Tuning a nanobody against a BrnT family toxin

A tryptophan in a loop, with a glutamate for a neighbor and greasy strand residues nearby, is the landmark of this site on a BrnT family toxin from Betaproteobacteria.

Target sequence: MKYEFDPVKNASNIIKHGLSLEDAQWLEWETAYILEDTRKAYPERRYQALGLIEERLHMLVFCMPDSQTIRVISLRKANRREVKIYAENS

Starting nanobody: EVQLVESGGGLVQPGGSLRLSCAASGFDSFLYYMSWVRQAPGKGLEWIGRILLEVFISYNPSLKSLVTISRDNSKNTLYLQMNSLRAEDTATYYCAREKPGTGRMDYWGQGTTVTVSS

This is the structural model for those sequences.
Amino acid sequence: MKYEFDPVKNASNIIKHGLSLEDAQWLEWETAYILEDTRKAYPERRYQALGLIEERLHMLVFCMPDSQTIRVISLRKANRREVKIYAENS
Amino acid sequence: EVQLVESGGGLVQPGGSLRLSCAASGFDSFLYYMSWVRQAPGKGLEWIGRILLEVFISYNPSLKSLVTISRDNSKNTLYLQMNSLRAEDTATYYCAREKPGTGRMDYWGQGTTVTVSS
């Protein structure tokens, strides 16, 4: 299993959120809550993961180009609504 | 409604192989940890392994050489491949969905029975 990301998206994520997309590798999948991202009609299926990085809840947007690859699209700390969703579903 | 239906059980000779299926409906099983669990006659539940997405797979260390968990997302279905079966593998085999972050199973299938006998 490997992580990948677009360097242009990474630069944008650092500017917007102060986080490198590389940090997605530290997300705790064992306790993550995952939803399909249906906010737009994307050309590929996208997912949202609410999961912990260093004990702080984050929201990760990703897709899977193949069965062994997670392509990271965006990463940020979870907002108050997402914290509530996570608490209600875990 | 959430449903899990196991199939593929039956009678098999020692040394044989069998593939069990778990068809999920009412939710996208790709997004949950899904487990296989078995119960031999007169014994407690024994966890076999689990899968999240296609990449996060864990096995009970005592069973890892005998089993392989896989899935087909287009069918919302999980599989348990079992090889080199022995009499002690006789059990009812269940699939179950894990509630995120809890380690508890919130939905179970009815089970499928495997009998390994000469």

The structures and every gain or loss in binding described here are computed, and none has been checked by experiment. Residues are numbered sequentially along each chain, without an antibody numbering scheme, which makes that tryptophan Trp29. The nanobody meets the site with its three binding loops, CDR1, CDR2 and CDR3. Each step mutates the parent sequence, meaning the best nanobody so far, and only improvements carry forward.

Step 1. We look at Asp28→Tyr + Tyr32→Asn + Pro100→Ala. The prediction: much weaker binding. In the parent, Asp28 of CDR1 forms a salt bridge with target Arg45 while lying near the like-charged Glu36. Pro100 of CDR3 rests on target Tyr33, which the binder's Tyr32 only grazes. The variant cannot be placed reliably on the target, so the blame cannot be divided among the mutations.

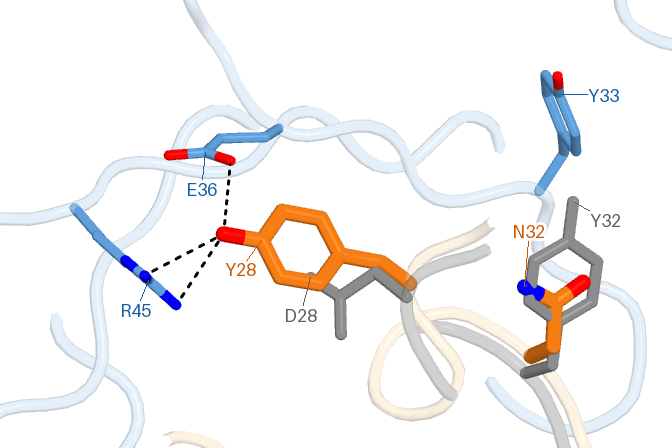
Asp28→Tyr + Tyr32→Asn near target Tyr33, Glu36 and Arg45, with old side chains in gray, new ones in orange and target residues in blue. In every panel, a dashed line is a polar contact in that particular model; the text counts only contacts that most of the models share.

Step 2. Val55→Ile against the parent sequence: a tie in predicted binding. This CDR2 valine touches target Met1, Met64 and Gln68, and isoleucine, one carbon larger, also reaches Ile70. The extra reach brings no clear benefit, so valine stays.

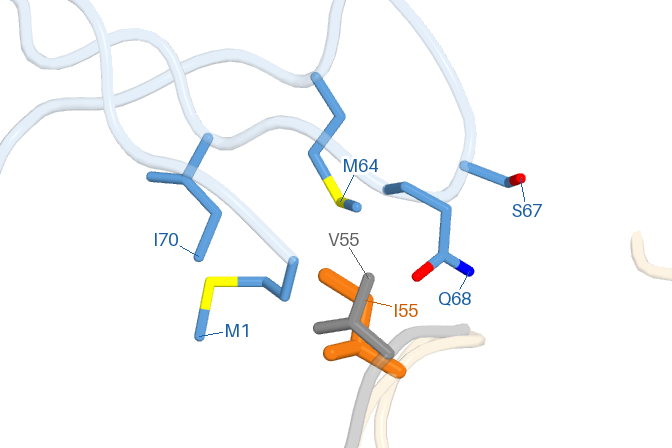
Val55→Ile with target Met1, Met64, Ser67, Gln68 and Ile70.

Step 3. With Leu31→Phe + Glu54→Asp + Phe56→Tyr, the binder is predicted to fall far short of the parent sequence. Leu31 of CDR1 normally nestles against target Ile34, Leu35 and Tyr47. In CDR2, Glu54 meets target Ser67, and Phe56 covers Met1, Trp29 and Ile70. No convincing complex emerges for the variant. Disturbing two hydrophobic patches at once may be too much.

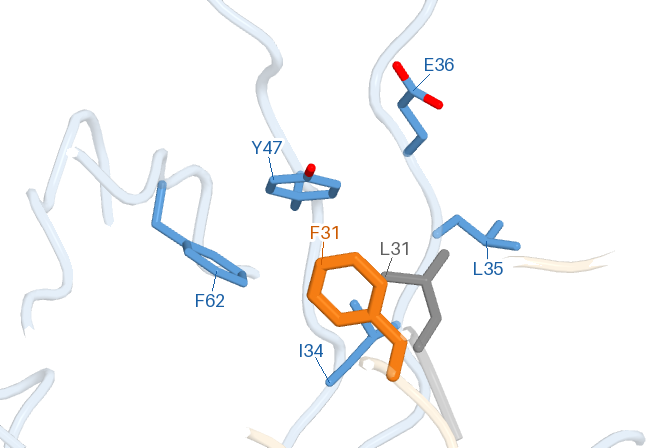
Leu31→Phe with target Ile34, Leu35, Glu36, Tyr47 and Phe62.

Step 4. The binder is changed by Tyr33→Trp, and what follows is a predicted gain in binding. The CDR1 tyrosine leans only on target Glu30. Tryptophan lies against both Trp29 and Glu30 and hydrogen-bonds to their backbone. Its broad ring system and NH donor probably suit a loop that offers both aromatic surface and accessible backbone. Trp33 joins the parent sequence.

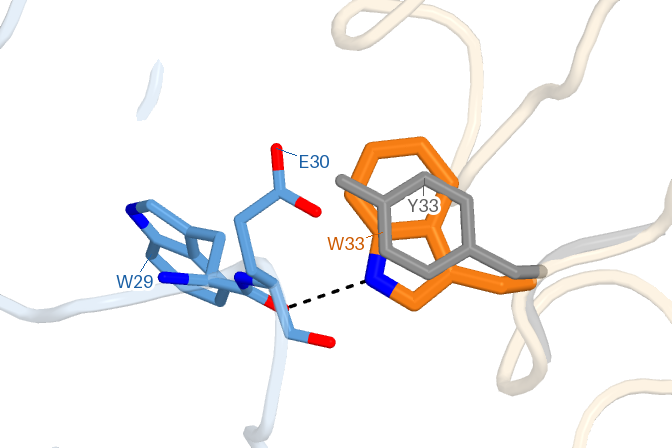
Tyr33→Trp beside target Trp29 and Glu30.

Step 5. Leu53→Trp makes predicted binding much weaker. This CDR2 leucine sits against target Phe62 and Met64, and tryptophan spreads further, onto Met1, Trp29, Ile34 and Ile70. Its binder neighbors pay for that: Leu52 loses target Trp29, Val55 loses Met64, and Phe56 loses Ile70. The big ring seems to crowd out side chains that already fit well.

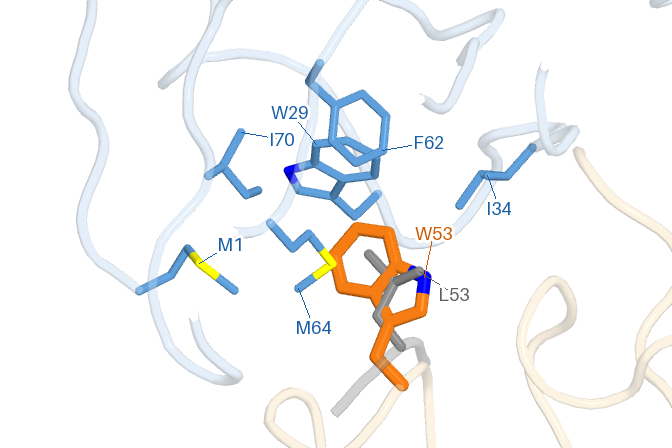
Leu53→Trp among target Met1, Trp29, Ile34, Phe62, Met64 and Ile70.

Step 6. Next comes Phe56→Leu, and the prediction is reduced binding. Leucine keeps the phenylalanine's contacts with target Met1 and Trp29 but misses Ile70, and the binder's Val55 slips off target Met64. Being hydrophobic is apparently not enough here, and the length and flat face of the ring likely matter too.

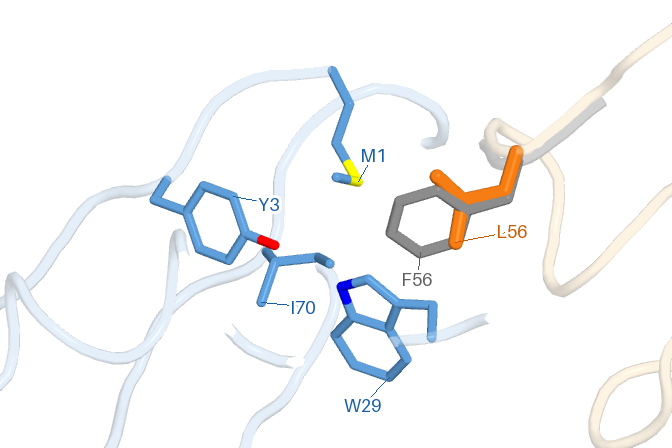
Phe56→Leu with target Met1, Tyr3, Trp29 and Ile70.

Step 7. Leu52→Ser versus the parent sequence: a large predicted advantage to the parent. Leu52 of CDR2 spans target Trp29 and Ile34, and with serine the nanobody finds no dependable docking position. A small polar side chain presumably leaves this oily surface uncovered.

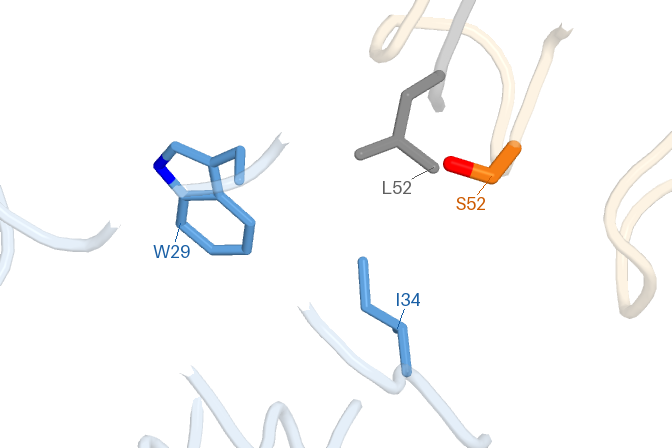
Leu52→Ser beside target Trp29 and Ile34.

Step 8. Carrying Phe30→Tyr + Tyr32→Val + Arg50→Leu, the binder is expected to underperform the parent sequence badly. Tyrosine at position 30 keeps the phenylalanine's contacts with target Tyr47 and Met64. Valine gives up a faint touch on target Tyr33, and leucine abolishes the salt bridge from Arg50 in CDR2 to target Glu30. Binder Val55 gains target Ser67. The lost charge pair is a plausible culprit, but it is not tested alone.

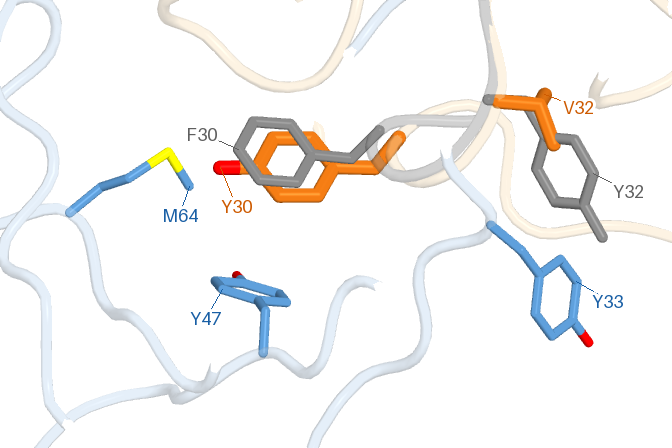
Phe30→Tyr + Tyr32→Val with target Tyr33, Tyr47 and Met64.

Step 9. The mutation is Pro100→Gln, and the computed result is impaired binding. In the current parent, this proline only skims target Thr31, Ala32, Tyr33, Asn89 and Ser90. Glutamine settles on target Tyr33 and hydrogen-bonds to the backbone of Ile34, so the contacts do not explain the loss. Perhaps proline's rigidity helps shape CDR3.

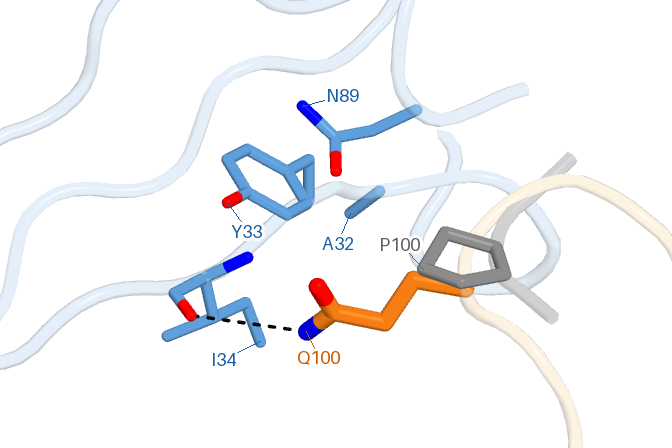
Pro100→Gln with target Ala32, Tyr33, Ile34 and Asn89.

Step 10. Arg104→Ala makes modelled binding stronger. Neither side chain at this CDR3 position keeps any lasting contact with the target, so the cause is unclear, though an indirect effect on loop shape or charge is possible. Ala104 is carried forward.

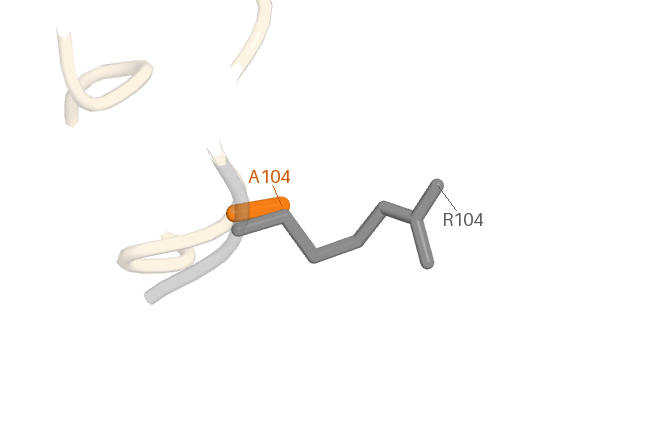
Arg104→Ala, with no target residue near enough to draw.

Step 11. We turn to Trp33→Tyr. The prediction: weaker binding. Restoring tyrosine leaves only the contact with target Glu30, giving up both the packing against Trp29 and the backbone hydrogen bonding. This mirrors step 4, now with Ala104 present, and the tryptophan stays.

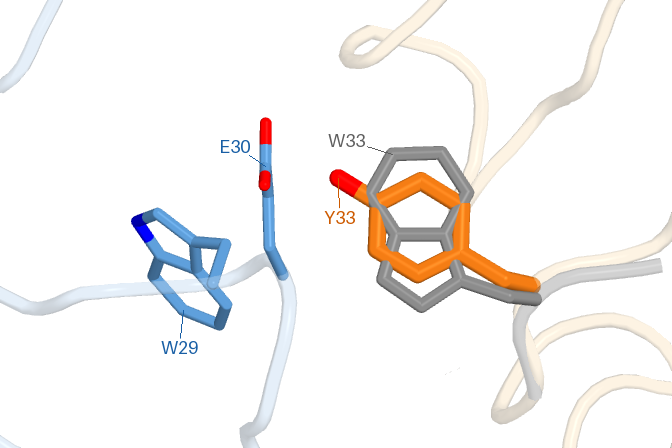
Trp33→Tyr beside target Trp29 and Glu30.

Step 12. Val55→Ile against the updated parent sequence: predicted binding is level. Valine now touches target Met1 and Gln68, while isoleucine adds Met64, Ser67 and Ile70. As in step 2, touching more of the target does not make a better design, and valine remains.

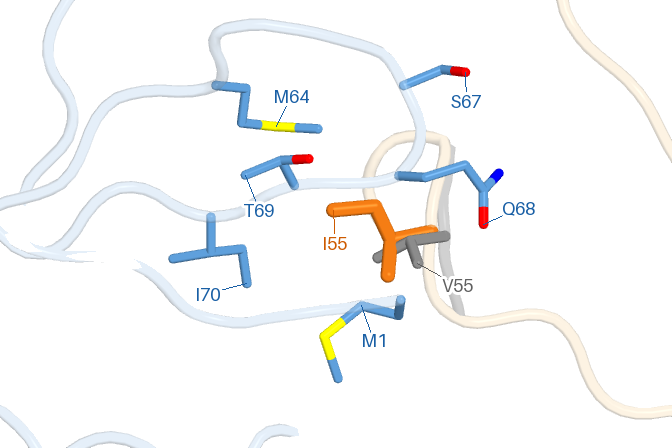
Val55→Ile with target Met1, Met64, Ser67, Gln68, Thr69 and Ile70.

Step 13. With Leu31→Trp, the binder is predicted to trail the parent sequence by a wide margin. Leucine fits against target Ile34, Leu35 and Tyr47, whereas the tryptophan variant yields no trustworthy arrangement of the two proteins. These target residues lie in strands, which may give too little to admit so bulky a ring.

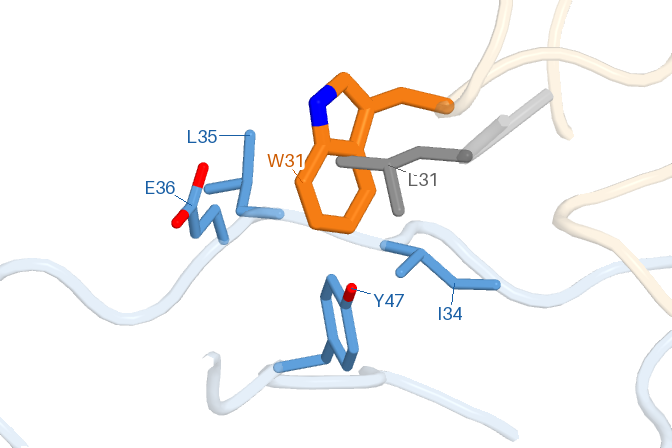
Leu31→Trp with target Ile34, Leu35, Glu36 and Tyr47.

Step 14. The binder takes Leu31→Phe, and a predicted drop in binding follows. Phenylalanine retains target Ile34, Leu35 and Tyr47 and adds Glu36. Elsewhere, binder Leu53 gains target Ile34, Val55 gains Ser67 and Ile70, and Asp28 no longer lies close to Glu36. These seemingly helpful shifts do not account for the result. Alongside step 13, it suggests a size limit, with phenylalanine costly and tryptophan more so.

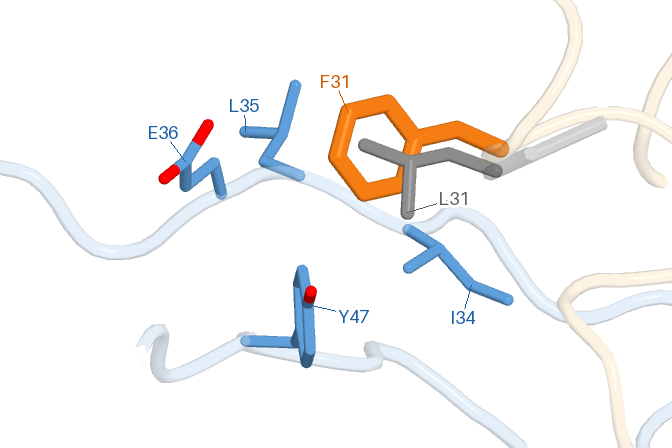
Leu31→Phe with target Ile34, Leu35, Glu36 and Tyr47.

Step 15. Leu52→Ile + Glu54→Asp + Gly101→Ala makes computed binding far weaker. In the parent, Leu52 lies on target Trp29 and Ile34, Glu54 meets Ser67, and Gly101 of CDR3 brushes Thr31, Tyr86 and Ser90. The variant has no reliable bound structure. Isoleucine branches closer to the backbone than leucine, and alanine adds a methyl where space may be tight, but no mutation is isolated.

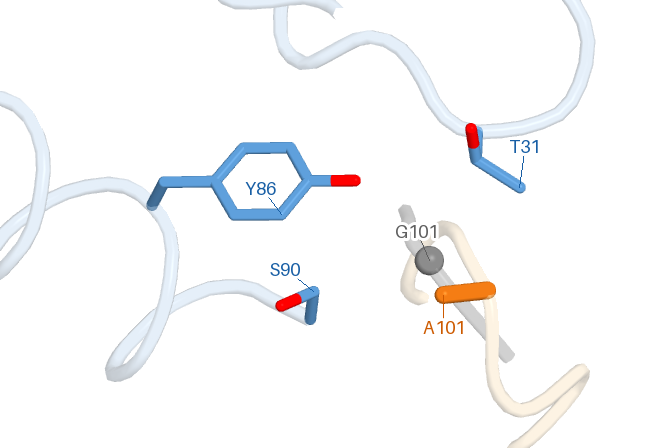
Gly101→Ala near target Thr31, Tyr86 and Ser90.

Step 16. We examine Leu52→Thr, and the prediction is sharply reduced binding. Without leucine against target Trp29 and Ile34, the complex again cannot be modelled with confidence. Threonine, like serine, is probably too short and too polar for this patch.

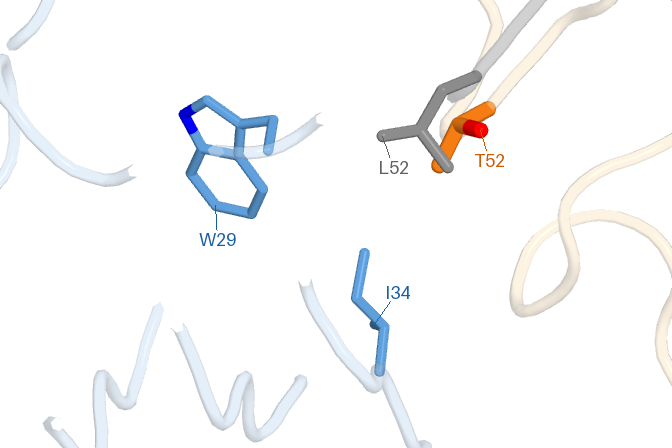
Leu52→Thr beside target Trp29 and Ile34.

Step 17. Asp28→Asn + Glu54→Asp + Glu98→Ser versus the parent sequence: predicted advantage to the variant. Asn28 makes no steady contact, shedding both the salt bridge to target Arg45 and the like-charge encounter with Glu36. The shorter Asp54 only grazes target Ser67, and position 98 in CDR3 has no stable partner before or after. Meanwhile, binder Leu53 gains target Ile34, Val55 gains Ser67, and Lys99 hydrogen-bonds to the backbone of Ser90. Less negative charge may help at a site bearing Glu30 and Glu36, though no single mutation can claim the credit. All three are kept.

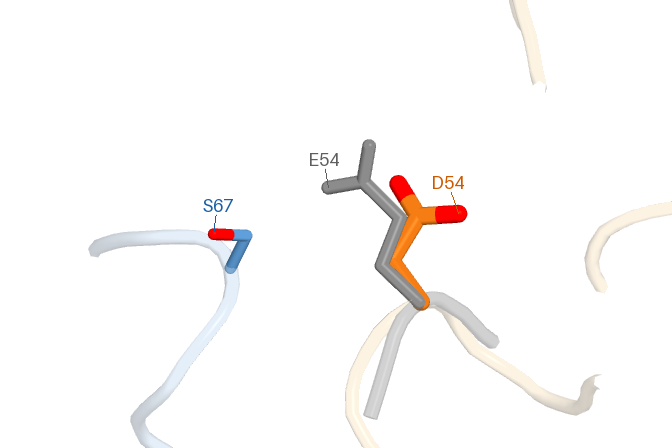
Glu54→Asp beside target Ser67.

The best design overall combines Asp28→Asn + Tyr33→Trp + Glu54→Asp + Glu98→Ser + Arg104→Ala. It is predicted to bind far better than the starting nanobody, and its interface is modelled with confidence.

Final sequence: EVQLVESGGGLVQPGGSLRLSCAASGFNSFLYWMSWVRQAPGKGLEWIGRILLDVFISYNPSLKSLVTISRDNSKNTLYLQMNSLRAEDTATYYCARSKPGTGAMDYWGQGTTVTVSS

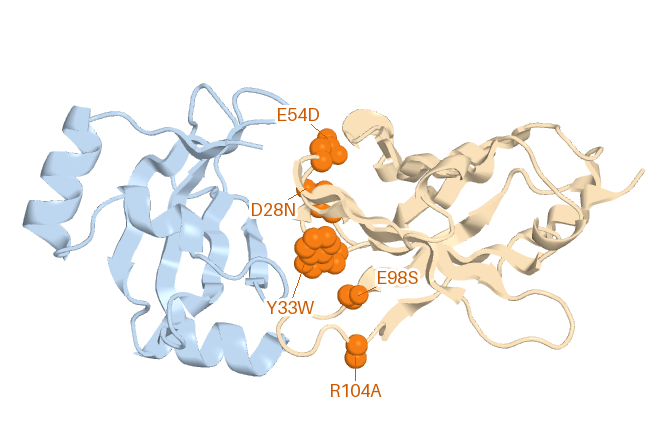
The whole final complex, with the target in pale blue, the binder in pale orange and the side chains that differ from the start as orange spheres.

What does this target want? The predictions favor a closely fitted hydrophobic surface built from CDR1 and CDR2. Tryptophan is preferred to tyrosine at binder position 33, where it lies against target Trp29 and Glu30 and bonds to their backbone. Leucine suits position 31, facing target Ile34, Leu35 and Tyr47, position 52, facing Trp29 and Ile34, and position 53, which also covers Phe62 and Met64. Position 56 does better with phenylalanine than leucine over target Met1, Trp29 and Ile70, while position 55 accepts valine or isoleucine.

Around that core, the favored design keeps Phe30 against target Tyr47 and Met64, Arg50 paired with target Glu30, and Gly101 in a backbone hydrogen bond with target Thr31, although none of these is tested alone. Proline is preferred to glutamine at binder position 100, and alanine to arginine at 104. Neutral residues at 28 and 98 are favored as a package with Asp54.

The predictions argue against large rings at binder positions 31 and 53, and against small polar residues at 52. They also warn against chasing contacts for their own sake, since a side chain that touches more of this target often does no better, and can do much worse when its neighbors lose their hold.